# Tracing a minibinder through mutations against a C1q domain-containing protein

The target is a C1q domain-containing protein from Aldrovandia affinis.

Target sequence: MRGLVLLCLFVIVLGSSEWSDWPKPEESVQESDPKPGNPHRSVFSAVLSDDPTCFRPHQVDDVVRYTNILVNEGNGYNESSGVFRAPLQGLYSLAVTVYTMAGRGGHFCATLQKNGVVLASTTGDSASLAVAVYLKVGDKVSVFLHPGCMLCTTQNTFTGFLLYADD

Starting binder: DKIKGAQILFQAFNAVLNTSPEEAEKILKQIESLMKELYKEDPDDSITKVMKAQLKNAKIVLKIKLQ

Structure prediction before any mutation:
Amino acid sequence: MRGLVLLCLFVIVLGSSEWSDWPKPEESVQESDPKPGNPHRSVFSAVLSDDPTCFRPHQVDDVVRYTNILVNEGNGYNESSGVFRAPLQGLYSLAVTVYTMAGRGGHFCATLQKNGVVLASTTGDSASLAVAVYLKVGDKVSVFLHPGCMLCTTQNTFTGFLLYADD
Amino acid sequence: DKIKGAQILFQAFNAVLNTSPEEAEKILKQIESLMKELYKEDPDDSITKVMKAQLKNAKIVLKIKLQ
């Protein structure tokens, strides 16, 4: 008999503030003009439209177009194509959140791709990807969705930023 | 170097999310603490805003896994 005592003291004190006490980006009155560009920054964050129209590819994997841009410093992200094109060479942090209808286990839903090569896939229950990847100037990164999946909400996000620039 | 620390913690969160949601929750709390400090330092920084959005979505996914 294994003497494993389940120490179930999962004490989550619900006294901490919810996310609602953080300022929301869209409520800022100061987002009219981008600041003078820092030539060494590349930062993007985009979310799926809050339009009730869902995205589902027809018969083959297709690129997700995140049309609601929150940040696009360095102008690397193109909402019409859904593609991030690296404006600077270096190590990038890239993240994808996939929120779909409840699916069957064992199915992957989305892939993060660099120049058509898969970097990471959602697996089974996973709804989030975060990778660090080296990109050269002009490298293209995008999210592809499998036709078995459908994205409907602004909880579906594609974000990234340059961690370390090359000299 | 809180941004680099947060990135590493997000990778750790994703690595354990499916096998140990309870450990993922502990990691998420560490991320939240770092992000609140970064937010105090510069609430208008675009990297901080991006990571805050990542944190919000990670909490939603974790809540599903803990059910």

Every structure here is computed rather than measured, and every effect on binding reflects how a prediction model judges the interface.

## Trial 1: N14S

Binder Asn14, in helix 1, hydrogen-bonds to and rests against target Ser128. What does a shorter polar side chain do?

Result: N14S is predicted to strengthen binding and enters the parent sequence. The binder shifts, and Ser14 hydrogen-bonds to the backbone of target Ser128 and Ala130 while touching Leu129. Its small size probably lets the helix approach this strand.

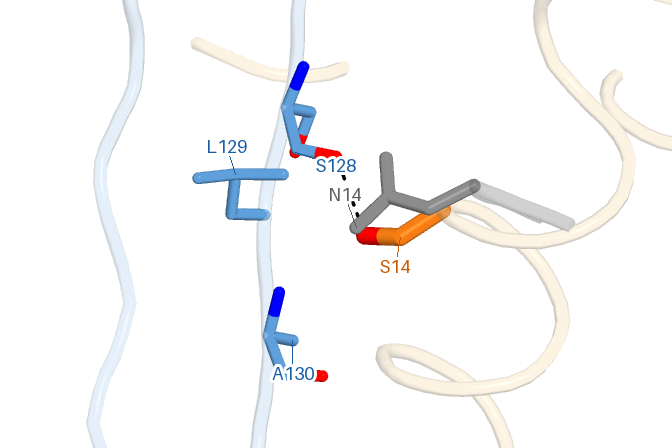
N14S beside target Ser128, Leu129 and Ala130, with the old side chain gray, the new one orange and target residues blue. Dashes in these pictures mark polar contacts in a single prediction; the text follows the consensus of the predictions, so the two can differ.

## Trial 2: K52A

In helix 3, binder Lys52 lies against target Trp22. Does trimming it to alanine matter?

Result: Predicted binding hardly changes, and the parent sequence stands. Ala52 has no lasting target contact, so the lysine's contribution seems small.

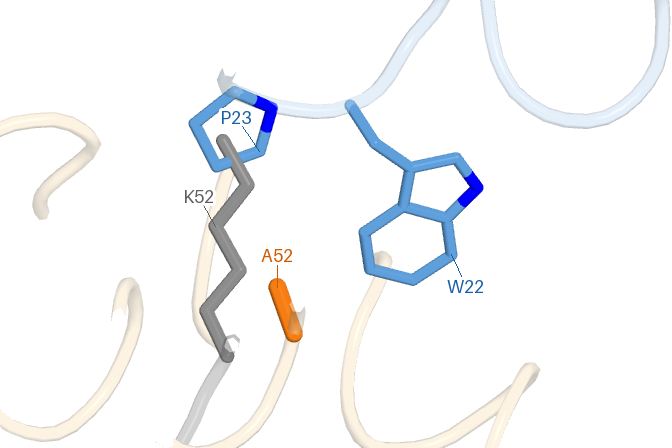
K52A with target Trp22 and Pro23.

## Trial 3: F10I and S14T

Binder Phe10 grazes target Ala130, and Ser14 bonds to the target backbone nearby. How does helix 1 take two beta-branched residues?

Result: The variant is far less likely to bind, by the model, and is dropped. No reliable pose emerges. Branching near the backbone may crowd the fit or weaken the helix, but either mutation could be responsible.

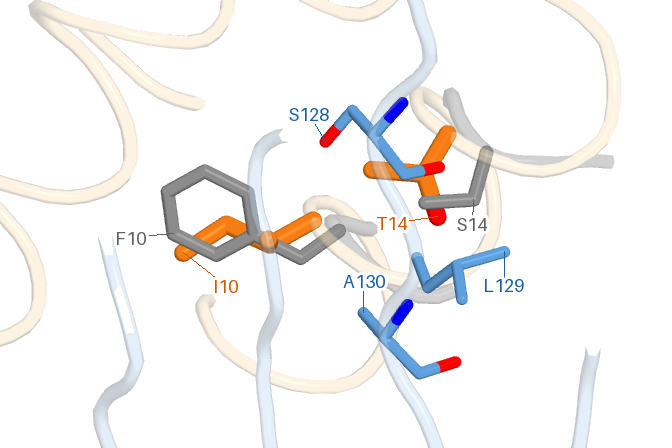
F10I and S14T laid onto the parent's pose, near target Ser128, Leu129 and Ala130.

## Trial 4: E32V and D45Y

Binder Glu32, in helix 2, brushes target Trp22, while Asp45, in a loop, forms a salt bridge with target Arg41. What follows when both acids go?

Result: The pair is expected to hurt and is not kept. Neither replacement holds a target contact, and binder Ser46 also loses its hydrogen bond to Arg41. Loosening around that arginine is a plausible cause.

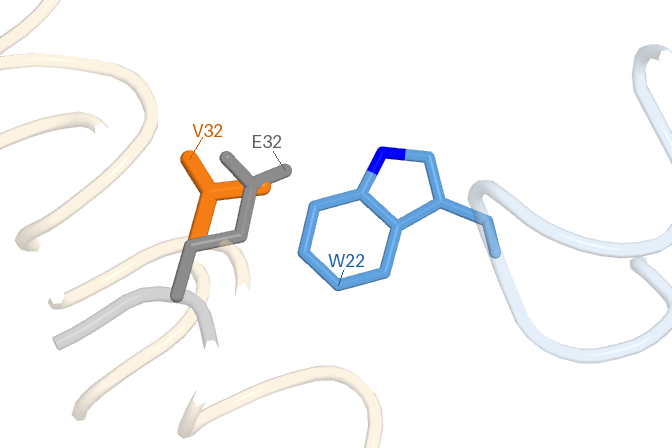
E32V next to target Trp22.

## Trial 5: M35V and Q54N

Binder Met35, in helix 2, has no steady target contact, and Gln54, in helix 3, sits against target Ala95. What comes of shortening both?

Result: The pair is predicted to stabilize the complex and joins the parent sequence. Val35 meets target Trp22, and Asn54 hydrogen-bonds to target Thr159. Binder Tyr39 also gains a bond to the Trp22 backbone, and Asp44 a salt bridge with target Lys24. Either site could supply the gain.

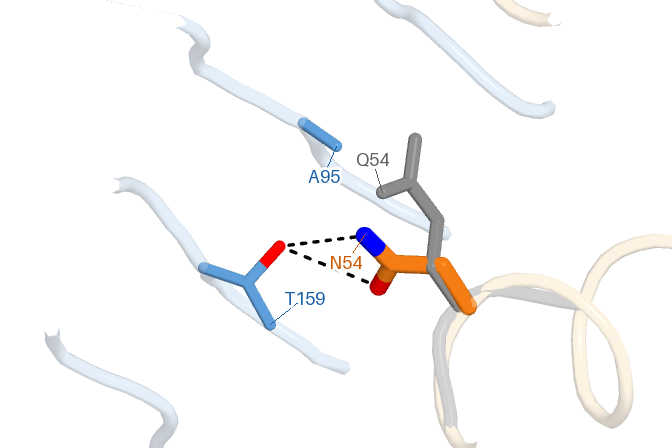
Q54N with target Ala95 and Thr159, the old binder laid onto the new pose.

## Trial 6: K36L

Binder Lys36, in helix 2, leans on target Trp22. How does leucine compare?

Result: The model sees little difference, so Lys36 stays. Leucine touches the same ring, suggesting that either side chain's hydrocarbon portion suffices.

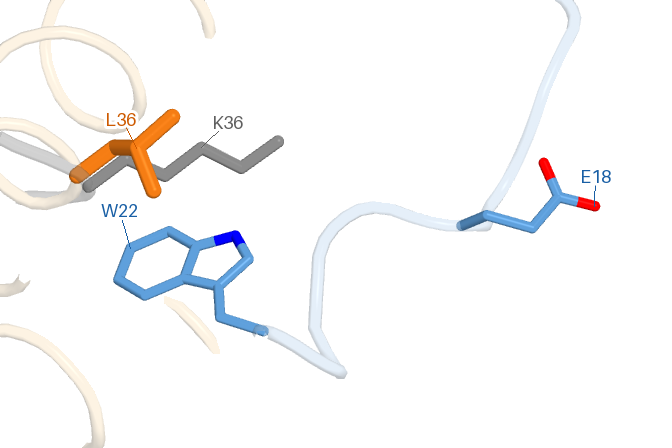
K36L near target Glu18 and Trp22.

## Trial 7: K29P and I64H

Binder Lys29, in helix 2, makes no consistent target contact, and Ile64, in helix 3, touches target Tyr99. What do proline and histidine bring?

Result: This variant is more likely to bind, by the model, and becomes the parent sequence. His64 still meets Tyr99, and Pro29 stays clear of the target. Binder Leu17 now reaches target Ala127 and Ser128, hinting at a subtle repositioning, though the contacts single out neither mutation.

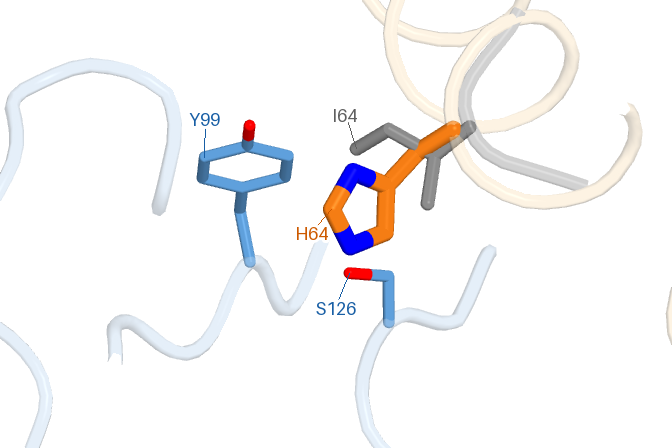
I64H with target Tyr99 and Ser126.

## Trial 8: Q11V and A58F

Binder Gln11, in helix 1, rests on target Ala130 and Val131, while Ala58, in helix 3, has no regular partner. What happens when both become more hydrophobic?

Result: A large weakening of binding is predicted, and the pair is set aside. The binder moves, taking Val11 to target Phe161 and Leu163 and breaking the bond from binder Gln7 to target Ser93. Phe58 only skims the surface. The displaced helix 1 may explain the loss.

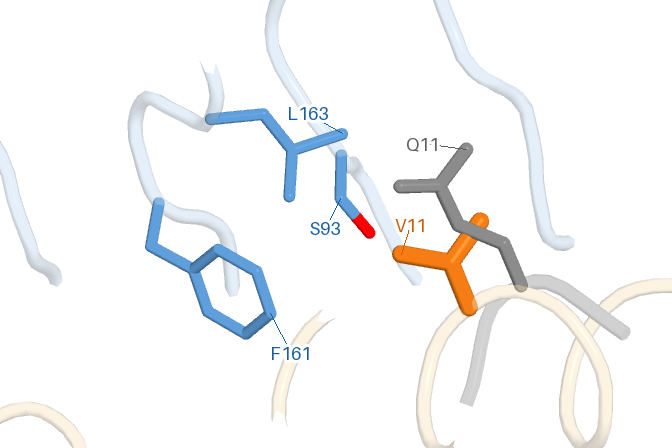
Q11V with target Ser93, Phe161 and Leu163, the old binder laid onto the new pose.

## Trial 9: A53F

Binder Ala53, in helix 3, has no stable target contact. Does an aromatic ring change things?

Result: The prediction is about level, and Ala53 remains. Phe53 reaches target Val47, Leu70, Thr157 and Thr159, but binder Leu17, Glu32 and Tyr39 lose interactions, perhaps cancelling the benefit.

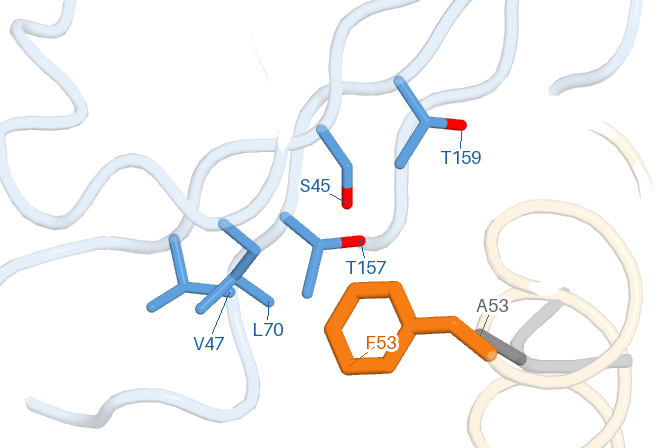
A53F among target Ser45, Val47, Leu70, Thr157 and Thr159.

## Trial 10: K4L and N54F

Binder Lys4, in helix 1, touches target Tyr164, and Asn54 hydrogen-bonds to target Thr159. How do nonpolar replacements fare?

Result: They are predicted to destabilize the complex severely and are discarded. The pose changes, with Leu4 grazing target Leu163 and Phe54 lying on target Ala95. Phenylalanine cannot make the Thr159 bond and may be too bulky, although K4L could contribute.

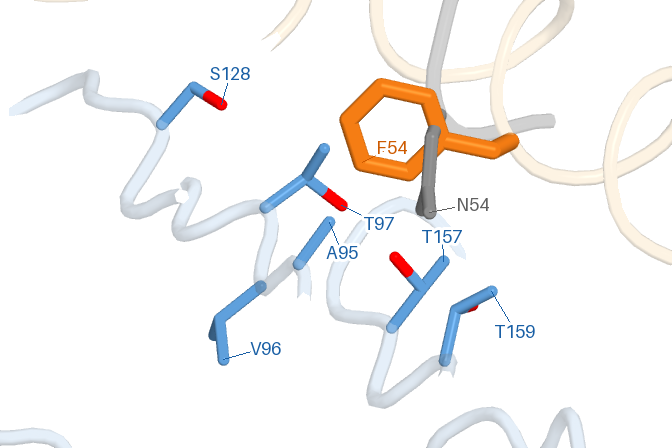
N54F with target Ala95, Val96, Thr97, Ser128, Thr157 and Thr159.

## Trial 11: I47D and K59Y

In helix 3, binder Ile47 nestles against target Arg41, Val43 and Phe161, while Lys59 holds no contact. What do aspartate and tyrosine do here?

Result: The pair is expected to hurt badly, so the parent sequence is unchanged. The model cannot place the binder with confidence. Burying a charge against valine and phenylalanine is the likelier problem, even with an arginine nearby.

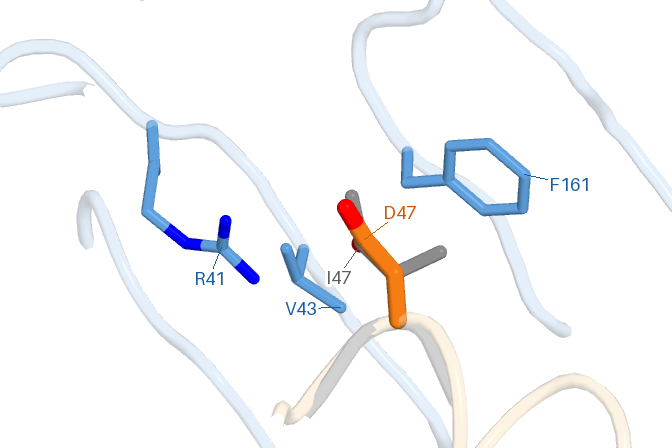
I47D laid onto the parent's pose, beside target Arg41, Val43 and Phe161.

## Trial 12: L17N and D45A

Binder Leu17, in helix 1, covers target Ala127 and Ser128, and Asp45 pairs with target Arg41. What is the effect of asparagine and alanine?

Result: Predicted binding weakens sharply, and neither is retained. Asn17 bonds to the Ser128 backbone, but the leucine's packing and the salt bridge disappear. Both variants lacking Asp45 fare worse, which suggests that it matters, though each carries a second mutation.

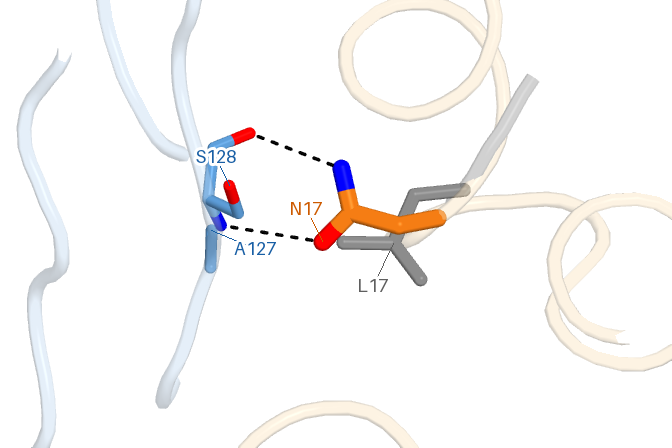
L17N with target Ala127 and Ser128.

## Trial 13: Q11Y and V61I

Binder Gln11 contacts target Ala130 and Val131, and Val61, in helix 3, contacts target Ser126 and Ala127. What does enlarging both do?

Result: By the model, binding becomes much less likely, and the variant is dropped. Tyr11 bonds to target Ser93, but the binder shifts, Ile61 makes only glancing contact, and Ser14 loses its bond to the target's Ser128 backbone. The extra bulk may push the helices out of place.

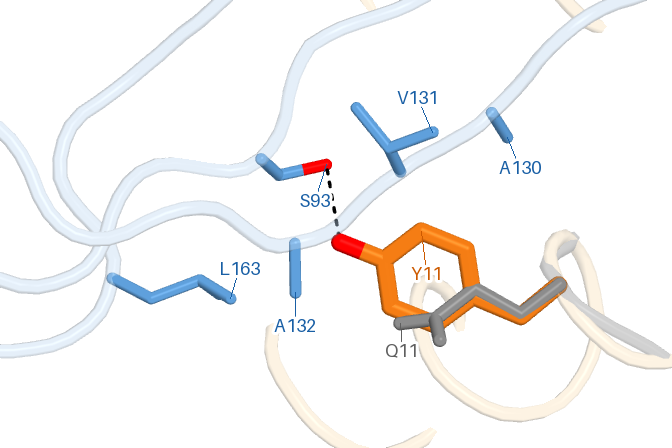
Q11Y with target Ser93, Ala130, Val131, Ala132 and Leu163, the old binder laid onto the new pose.

## Trial 14: I3V and Y39R

Binder Ile3, in helix 1, touches target Phe161. Tyr39, in helix 2, lies against target Trp22 and Lys24 and bonds to the Trp22 backbone. How do valine and arginine compare?

Result: The pair is predicted to weaken binding and is not adopted. Val3 keeps its contact, but Arg39 holds none, and binder Glu32, Val35 and Lys36 all lose Trp22. The tyrosine probably helps secure this patch.

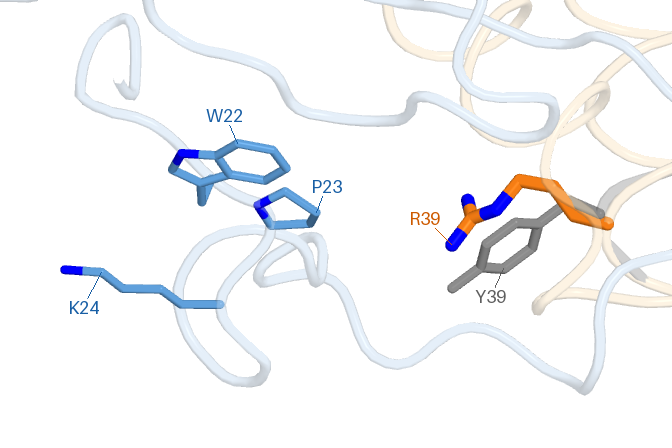
Y39R near target Trp22, Pro23 and Lys24.

## Trial 15: Q7L and K59H

Binder Gln7, in helix 1, hydrogen-bonds to target Ser93 and touches Leu163, while Lys59 lacks a steady partner. What do leucine and histidine change?

Result: A major destabilization is predicted, and the parent sequence stays. Leu7 sits against target Ser93, Phe161 and Leu163, and His59 reaches target Ser17, Glu18 and Trp19. The added packing may fail to compensate for the glutamine's lost hydrogen bond.

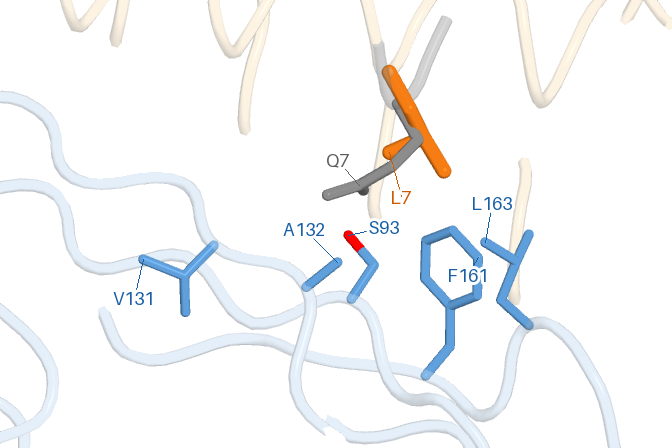
Q7L with target Ser93, Val131, Ala132, Phe161 and Leu163.

## Trial 16: K40R

Binder Lys40, in helix 2, just reaches target Pro25. Does arginine behave differently?

Result: Expected binding is essentially unchanged, and Lys40 is kept. Arginine has the same charge and the same faint contact, as might be expected at the interface's edge.

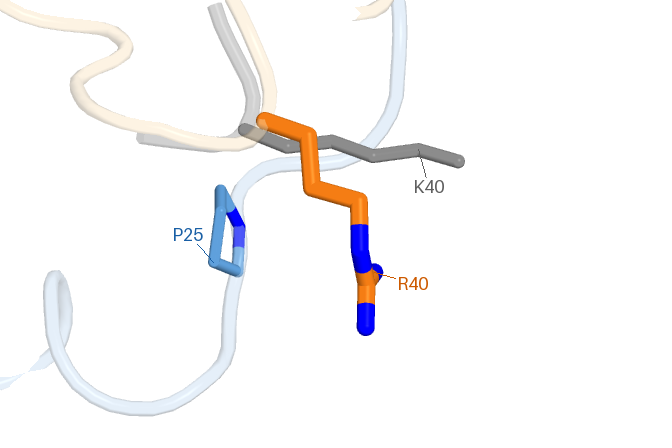
K40R beside target Pro25.

## Trial 17: D44Q and A58F

Binder Asp44, in a loop, forms a salt bridge with target Lys24, and Ala58 has no regular contact. What do glutamine and phenylalanine do together?

Result: The pair is expected to help and enters the parent sequence. Gln44 gives up the salt bridge, while Phe58 settles on target Ala130 and Val131 in a shifted pose. That nonpolar packing may drive the gain. A58F fares very differently alongside Q11V, so its effect appears to depend on the accompanying mutation.

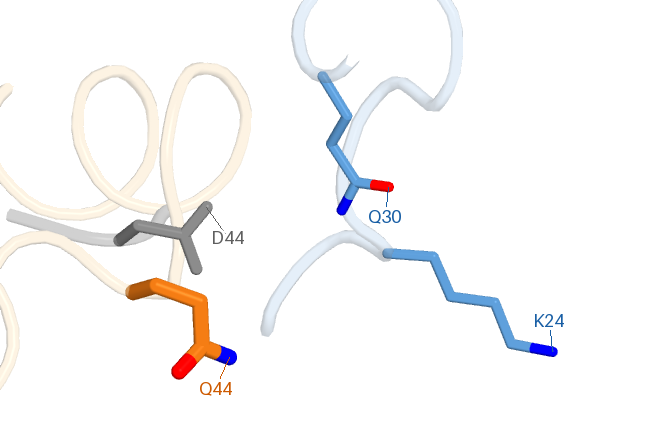
D44Q near target Lys24 and Gln30.

## The resulting design

The best design carries N14S, K29P, M35V, D44Q, Q54N, A58F and I64H. It is predicted to bind far better than the starting binder, with a confidently modelled interface.

Final binder: DKIKGAQILFQAFSAVLNTSPEEAEKILPQIESLVKELYKEDPQDSITKVMKANLKNFKIVLKHKLQ

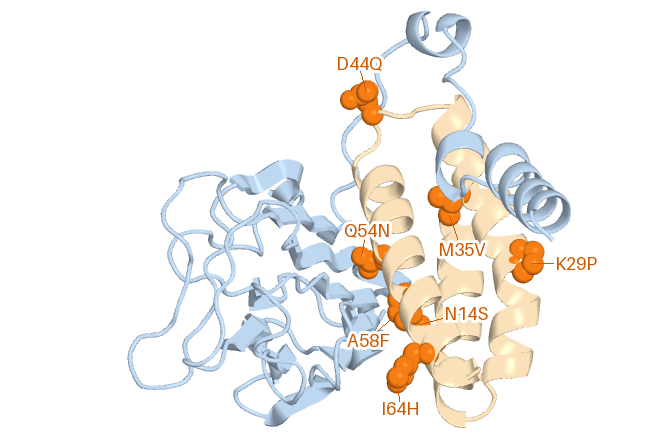
The final complex, with the target pale blue, the binder pale orange and side chains that differ from the start as orange spheres.

## What this target wants

The predictions favor hydrophobic side chains over the target's strands: binder Phe10, Ile47, Val50 and Met51 on target Phe161, and binder Phe58 on target Ala130 and Val131. Polar partners belong among them. Binder Asn54 bonds to target Ser93 and Thr159, Asn57 to Thr97 and Ser128, and Gln7, in the final pose, to the Leu162 backbone.

Toward the edges, the model favors an acid at binder position 45 facing target Arg41, and Val35 and the aromatic Tyr39 against target Trp22. A small serine at binder position 14 is predicted to help in the earlier pose, though it is not among the final contacts.

The predictions argue against a charge at binder position 47, nonpolar replacements for Gln7 or Asn54, and swapping Gln11 for valine or tyrosine. These warnings all come from paired mutations, so they remain inferences. Extra contacts alone are not enough, since several variants gain them while losing others and show no predicted benefit.